# An antibody Fv against the molybdopterin synthase sulfur carrier subunit

The starting design was a 234-residue antibody Fv that lay across strands, loops and a helix of the molybdopterin synthase sulfur carrier subunit from Gammaproteobacteria. All structures and binding effects described here were predicted by a model, and none was measured in a laboratory.

Target sequence: MIKVVFFARVREQLGMDELALQAEFADVSSLRTHLAKRNDNWARVFADHNLLVAVNHEMASSATALTSGDEVAFFPPVTGG

Starting design: VH: QVQLVQSGAEVKKPGASVKVSCKGSGYFKKIYITHWVRQAPGQRLEWIGEIITIAASTYYNQKFKGRVTLTVDISASTAYMELSSLRSEDTAVYYCARGRGFFSLTKEISVWGQGTLVTVSS VL: DVVMTQSPLSLPVTPGEPASISCRSSQSSSEEIAVQRYNWYLQKPGQSPQLLIYGASNRFSGVPDRFSGSGSGTDFTLKISRVEAEDVGVYYCMQSGSMRLTFGQGTKVEIK

Here is the predicted structure of the unmutated complex.
């Protein structure tokens, strides 16, 4: 199980702040691809090259490996600074 | 034990700006969400906005959009709230707060600074 | 926008007796938001808010078991089974899980 959380404007864009997934993912890239398939709105959000990701409370990248029990967060870069 | 220590009280004139600091241990190595909340005399608590401490991503209450800026200094383990174009109704105690967890997964928001009184008077 | 309404706003109590505070959310304008969360806070005179209950019914660490929370949908309740003198202050409900945090007006609990 992987827990996915969404912060800042991403919550508003997706209409939720967290999601639990039973599926397995090799890395963040494969997770993003899966999330993007939910509908056109999700595809648009996860196509954003500037979207940031953290895994288990540390900044991560698309290549970061995932294992069962991981927590993955998506959030935008600095936007109001 | 995690603590949030805020800067001291401020007295300001209408039209000025104020910047309140919130220092916490351990910020710079882990991701936290810091919330800012204010309380005018005799009024309810009012949420101002949030910032993710390492990434500096922000989300504001629309009431304050355009007047508030939240920032972080990772090396100093300090979050800041700046409020501009001050008016007398901005007189309040300003708090920073966060949860014990690393994300807002529980939304428990249990660690609060001691508060910073900002007084706006002509 | 969500409005949180507390009742009563003032609650004089006798030590040793129960107390109950209600909180109601204005409605479901954001029903598509995945998770709604309700917290209860106590603000003692001159102090910062302190968390009592999170997620509607979970007591925060160190909170005495005389405090309990319940409710669902739009209606939530904080109960104190036997009020003690140290329980005086202003109680706030808070809603999270939407796009923002929203607090109730507060309920001032004082010994009569």
């Amino acid at each position: 199980m992987i827990k996915v959380v969404f912060f800042a404007r991403v919550r508003e864009q997706l209409g939720m702040d967290e999601l639990a997934l039973q599926a397995e993912f090799a890395d963040v890239s494969s997770l993003r691809t899966h999330l993007a398939k939910r509908n056109d709105n999700w595809a648009r959000v996860f196509a954003d090259h500037n979207l940031l990701v953290a895994v288990n409370h540390e900044m991560a990248s698309s290549a970061t490996a995932l294992t069962s029990g991981d927590e993955v967060a998506f959030f935008p870069p600095v936007t109001g600074g | 034990q995690v603590q949030l220590v805020q800067s001291g009280a401020e007295v300001k004139k209408p039209g000025a700006s104020v910047k309140v600091s919130c220092k916490g241990s351990g910020y710079f190595k882990k991701i936290y969400i810091t919330h800012w909340v204010r309380q005018a005399p005799g009024q309810r608590l009012e949420w101002i906005g949030e910032i993710i401490t390492i990434a500096a991503s922000t989300y504001y209450n629309q009431k304050f959009k355009g007047r508030v800026t939240l920032t972080v200094d990772i090396s100093a383990s300090t979050a800041y709230m700046e409020l501009s174009s001050l008016r007398s109704e901005d007189t309040a105690v300003y708090y920073c707060a966060r949860g014990r967890g690393f994300f807002s997964l529980t939304k428990e928001i249990s660690v609060w600074g001691q508060g910073t009184l900002v007084t706006v008077s002509s | 926008d969500v409005v949180m309404t507390q009742s009563p706003l003032s609650l004089p109590v006798t030590p040793g007796e129960p107390a109950s505070i209600s909180c109601r959310s204005s409605q479901s304008s954001s029903e598509e938001i995945a998770v709604q969360r309700y917290n209860w806070y106590l603000q003692k005179p001159g102090q910062s808010p302190q968390l009592l209950i999170y997620g509607a019914s979970n007591r925060f660490s160190g909170v005495p078991d005389r405090f309990s929370g319940s409710g669902s949908g739009t209606d939530f309740t904080l109960k104190i089974s036997r009020v003690e003198a140290e329980d005086v202050g202003v109680y706030y409900c808070m809603q999270s899980g939407s796009m923002r945090l929203t607090f109730g007006q507060g309920t001032k609990v004082e010994i009569k």

Binder residues are marked HC (heavy chain) or LC (light chain) and numbered sequentially along each chain. Unmarked residues belong to the target.

HC Ile33, HC Ile52, HC Ala55 and HC Phe103 covered a hydrophobic patch around the target's Phe7 and Phe75, while HC Ile31 formed a backbone-to-backbone hydrogen bond with His57. Salt bridges joined HC Lys30 to Glu58, HC Glu50 to Arg11, HC Lys107 to Asp17 and LC Arg37 to Glu18.

## The His57 loop and the interface rim

The first mutant, HC I31V, shortened a CDR-H1 isoleucine that rested against His57, Glu58 and Met59. It ranked better and became the working design. The valine touched Ala54, His57, Met59 and Phe75, and its backbone gained a hydrogen bond to His57, while HC Glu50 gained one to the Ala8 backbone. The smaller hydrophobic side chain may have let the loop settle closer.

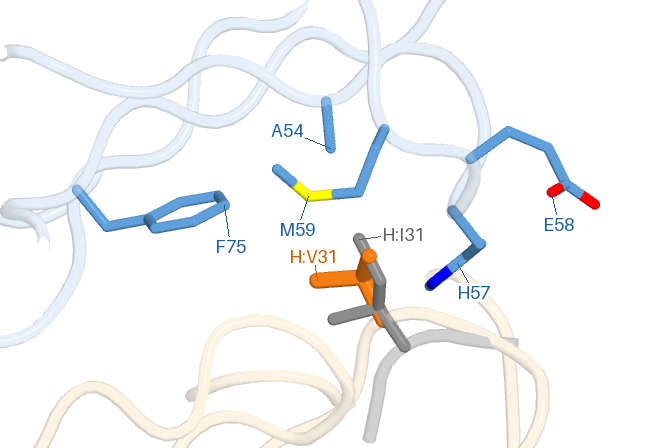
HC I31V is shown with the old side chain in gray, the new one in orange, and target Ala54, His57, Glu58, Met59 and Phe75 in blue. These views use one predicted model apiece and draw its polar contacts as dashes; only those that persist from model to model count as bonds in the text.

LC S98D replaced a CDR-L3 serine that had no lasting contact with the target. The ranking was essentially unchanged, and the serine was kept. Aspartate found no partner either, which probably explains why its charge mattered little.

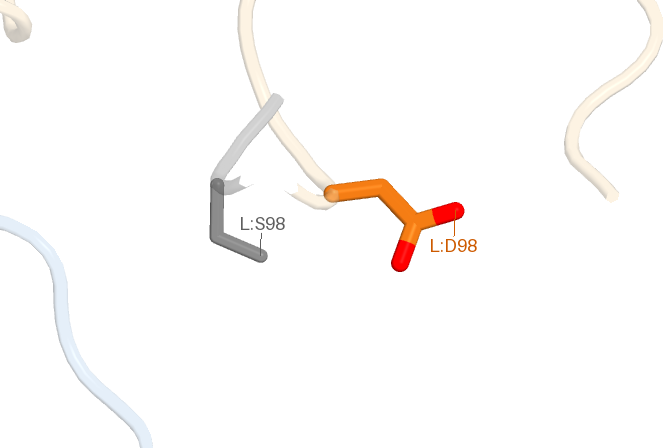
LC S98D is shown with no target residue near enough to draw.

In CDR-H3, HC S104L changed another serine that lacked a steady partner. This mutant was predicted to bind about as well as the working design and was set aside. Leucine reached Val5 and Glu18, so added contact alone did not guarantee a gain.

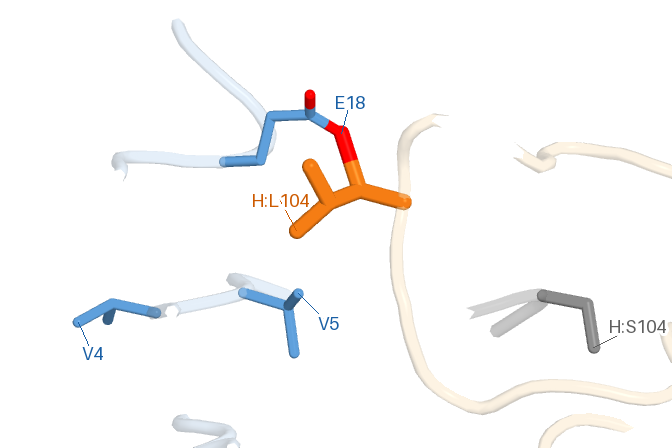
HC S104L appears beside target Val4, Val5 and Glu18.

HC A56G + LC E31Y altered an alanine that grazed Val78 and a glutamate with no stable contact. The predicted effect was positive, and both substitutions were carried forward. The glycine still only brushed Val78, the tyrosine lay against Gly15, and HC Leu105 lost contact with Phe7. An aromatic ring can suit the exposed backbone at a glycine such as Gly15, but neither substitution was tried alone, so the credit cannot be assigned.

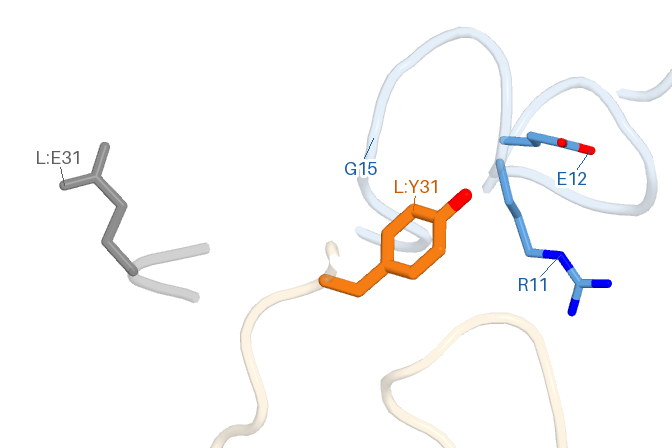
LC E31Y is drawn with target Arg11, Glu12 and Gly15.

HC V31Q put glutamine where valine touched Ala54, His57, Glu58 and Met59. The mutant ranked far worse and was discarded. It could not be placed reliably on the target. A longer, polar side chain probably fitted poorly in a site that had accepted isoleucine and favored valine.

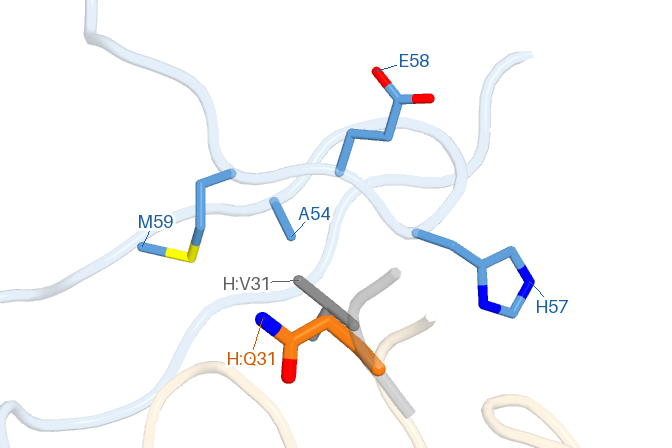
HC V31Q is shown among target Ala54, His57, Glu58 and Met59.

## Arg11 and the surface under CDR-H3

HC E50V removed the glutamate that paired with Arg11 and hydrogen-bonded to the Ala8 backbone. The predicted effect was strongly negative, so glutamate stayed. No dependable binding arrangement emerged. Valine can make neither interaction, and it may have left Arg11 without a countercharge.

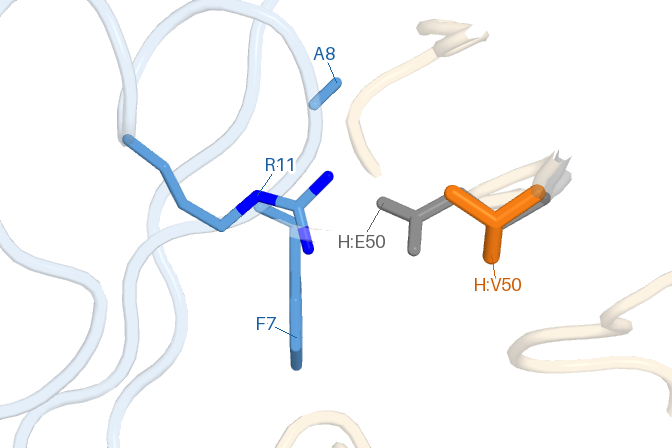
HC E50V appears with target Phe7, Ala8 and Arg11.

HC G101L added a side chain where glycine had only skimmed His57. This mutant ranked worse and was dropped. Leucine engaged His57 no more closely, although LC Tyr31 gained Met16 and Asp17. These contacts do not explain the loss; the loop may have needed glycine's flexibility.

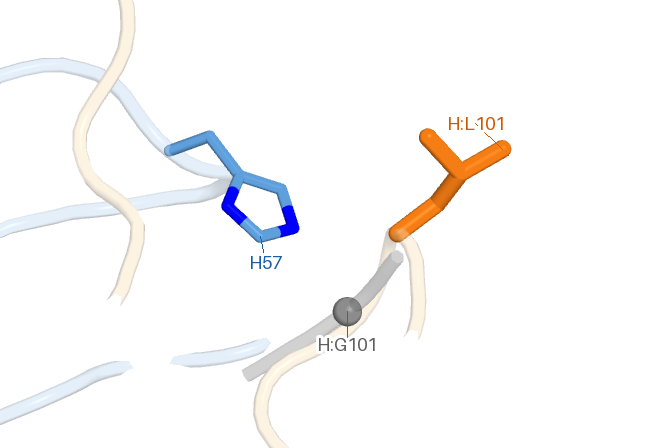
HC G101L is drawn beside target His57.

HC L105H exchanged a leucine that by then had no persistent target contact. The mutant was predicted to bind better and became the working design. Histidine rested against Phe7, HC Phe102 gained Glu71, and HC Val31 lost Glu58. The flat imidazole ring may have met Phe7 more readily than a branched side chain did.

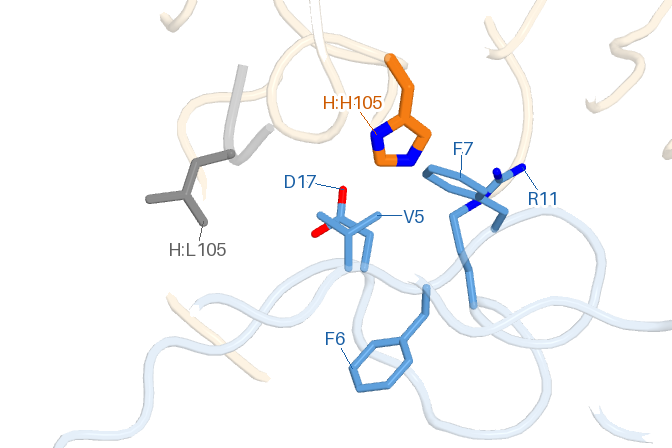
HC L105H is shown with target Val5, Phe6, Phe7, Arg11 and Asp17.

HC E50V + HC F103R replaced both the partner of Arg11 and a phenylalanine now lying over Lys3, Val4, Val5, Glu18 and Glu71. The pair ranked far worse and was rejected. Its position on the target was uncertain. Because HC E50V alone had already caused a large loss, the result says little about the arginine.

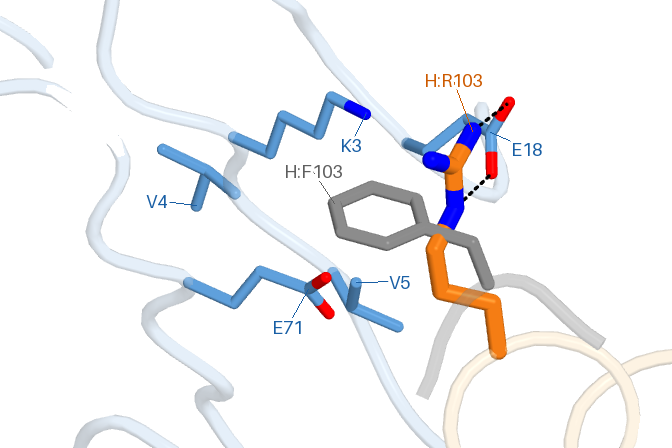
HC F103R appears beside target Lys3, Val4, Val5, Glu18 and Glu71.

HC F102I substituted a ring that spanned Val5, Phe7, Ala54, His57, Glu71 and Ala73. Its predicted effect was negative, and phenylalanine remained. Isoleucine made only glancing contact with Glu71, while HC His105 lost Phe7 and HC Phe103 lost Glu18. The smaller, branched side chain apparently could not cover this broad surface.

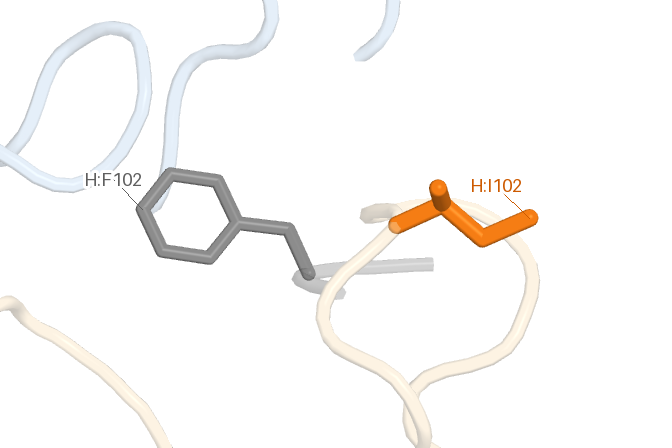
HC F102I is shown without target residues, none being close enough to draw.

## Around Phe7, Phe75 and Pro76

HC Y32V + HC S57F changed a tyrosine that leaned on His57 and a serine that touched Pro76 and hydrogen-bonded to its backbone. The mutant was predicted to bind far worse, and neither substitution was kept. The model gave it no trustworthy placement. Lost His57 packing, a lost hydrogen bond or crowding by the new ring could each have contributed.

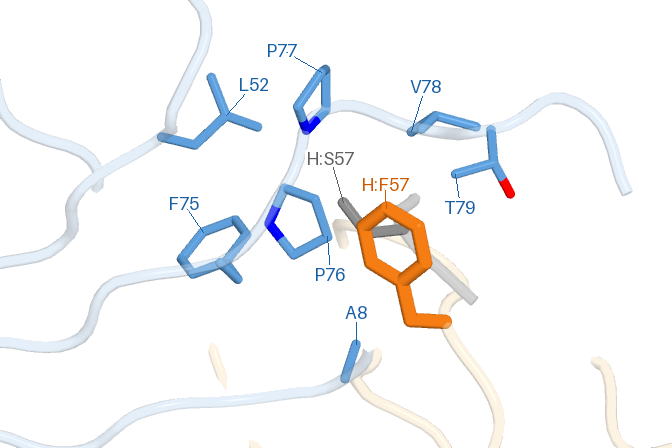
HC S57F is drawn with target Ala8, Leu52 and Phe75 through Thr79.

HC I52L swapped the isoleucine against Phe7 and Phe75 for its isomer. It ranked worse, leaving the working design unchanged. Leucine touched both rings, but HC Val31 lost Phe75, HC Glu50 lost its bond to Ala8, and HC Phe102 lost Glu71. Moving the branch point may have disturbed how the surrounding loops sat.

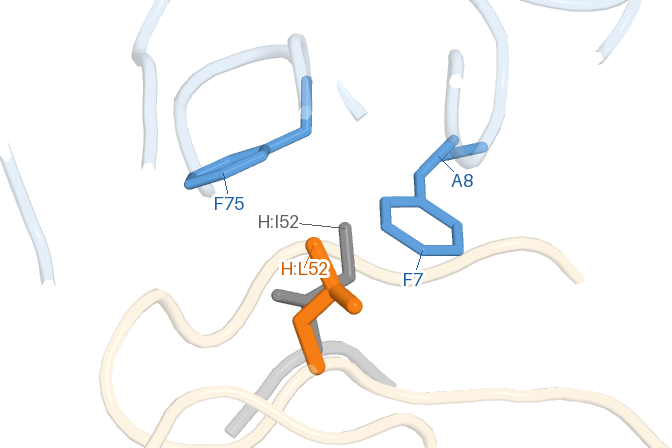
HC I52L appears with target Phe7, Ala8 and Phe75.

HC K107R replaced a lysine that at this stage formed a salt bridge with Glu18. The predicted effect was neutral, and lysine was retained. Arginine gave up that bridge and lay against the like-charged Arg11. Meanwhile HC Phe103 gained Phe7 and Ala54 as HC Phe102 lost Val5, Phe7 and Ala73, so gains and losses may have cancelled.

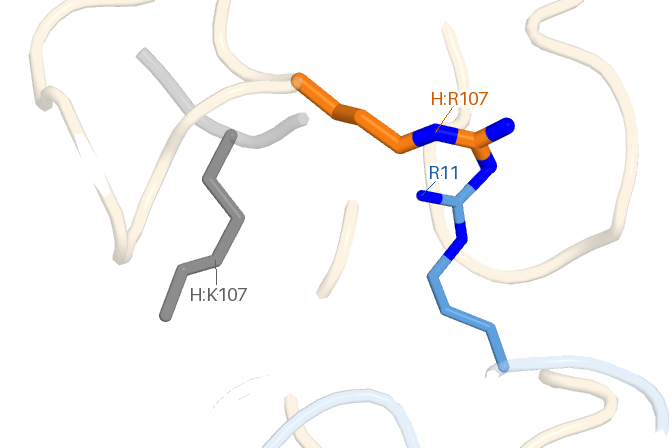
HC K107R is shown next to target Arg11.

HC S57V changed only the serine that bonded to the Pro76 backbone. The mutant was predicted to bind worse and was not adopted. Valine contacted Pro76 and Val78 but had no hydroxyl to offer, which suggests that the hydrogen bond was worth more than the added packing.

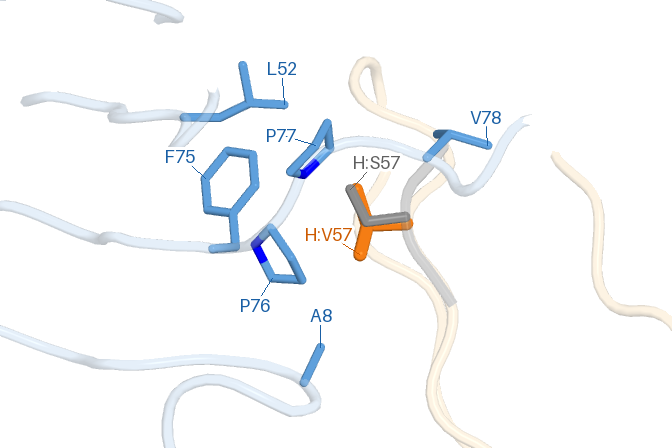
HC S57V is drawn with target Ala8, Leu52 and Phe75 through Val78.

Next door, HC G56V replaced the glycine in light contact with Val78. It ranked far worse, so glycine stayed. Valine also just grazed Val78, and HC Phe102 lost Val5, which hardly accounts for so large a drop. A backbone turn that accommodated alanine and glycine may have been strained by a β-branched residue.

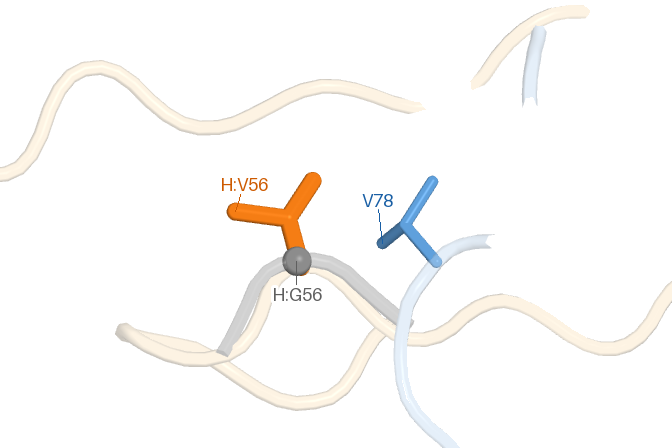
HC G56V appears beside target Val78.

## The CDR-H3 and CDR-L3 loops

HC F103P put proline in place of the ring covering Lys3, Val4, Val5, Glu18 and Glu71. The mutant ranked better and became the working design. Proline sat against Val5, Phe7, Asn56, Glu71 and Ala73. Elsewhere HC Ala55 gained Met59 and HC Tyr59 gained packing with Glu12, while HC Val31 traded Ala54 and Phe75 for Glu58 and HC Glu50 lost its Ala8 bond. The compact, rigid ring may have held CDR-H3 in a shape suited to the target's strands.

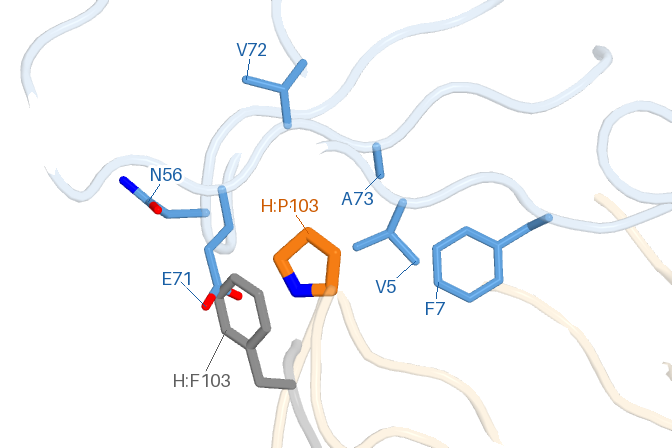
HC F103P is shown with target Val5, Phe7, Asn56, Glu71, Val72 and Ala73.

LC S98P introduced proline at a serine that still had no regular target contact. The predicted effect was strongly negative, and the substitution was left out. Proline only brushed Arg11 and Glu12. Despite some new contacts near Met59 and Phe75, HC Tyr59 lost Arg11, HC Phe102 lost Ala54 and HC Pro103 lost Asn56. Since aspartate had been tolerated here, proline's constraint on the backbone was the likely cause.

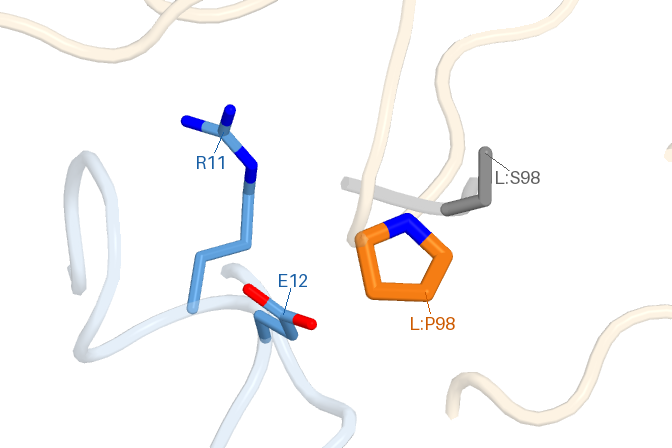
LC S98P is drawn with target Arg11 and Glu12.

## The whole interface

The best design carried HC I31V + HC A56G + HC F103P + HC L105H + LC E31Y. It ranked far better than the starting design, and its interface was predicted with confidence.

Final design: VH: QVQLVQSGAEVKKPGASVKVSCKGSGYFKKVYITHWVRQAPGQRLEWIGEIITIAGSTYYNQKFKGRVTLTVDISASTAYMELSSLRSEDTAVYYCARGRGFPSHTKEISVWGQGTLVTVSS VL: DVVMTQSPLSLPVTPGEPASISCRSSQSSSYEIAVQRYNWYLQKPGQSPQLLIYGASNRFSGVPDRFSGSGSGTDFTLKISRVEAEDVGVYYCMQSGSMRLTFGQGTKVEIK

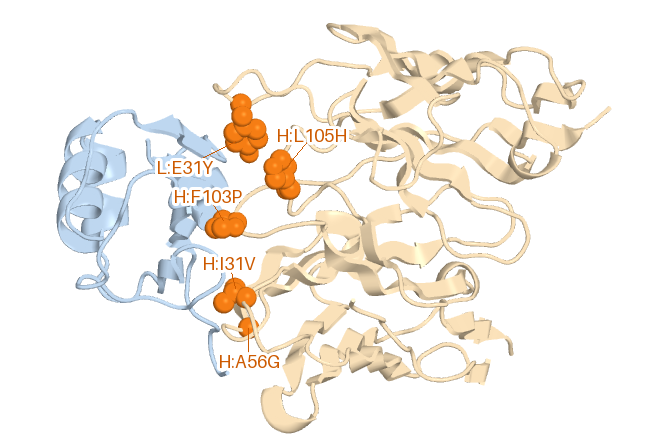
The final complex is shown with the target in pale blue, the binder in pale orange and the side chains that differ from the start as orange spheres.

The predictions favored a closely fitted hydrophobic cover for Phe7, Phe75 and their neighbors: isoleucine at HC 52, an aromatic ring at HC 102 and proline at HC 103. Beside the His57 loop they favored a small hydrophobic residue, valine, at HC 31. Histidine was preferred to leucine at HC 105, although its Phe7 contact did not persist in the final complex.

Around this core, the predictions favored glutamate at HC 50 to pair with Arg11, and a serine hydroxyl at HC 57 for the Pro76 backbone. Tyrosine at LC 31, which ended up against Met16, was supported only jointly with glycine at HC 56.

The changes to avoid, by these predictions, were removing either polar anchor, placing a long polar side chain at HC 31, putting bulky residues in place of the glycines at HC 56 and HC 101, and introducing proline at LC 98. At HC 52 and HC 102, even one hydrophobic residue for another ranked worse, so side-chain shape appeared to matter as well as chemistry.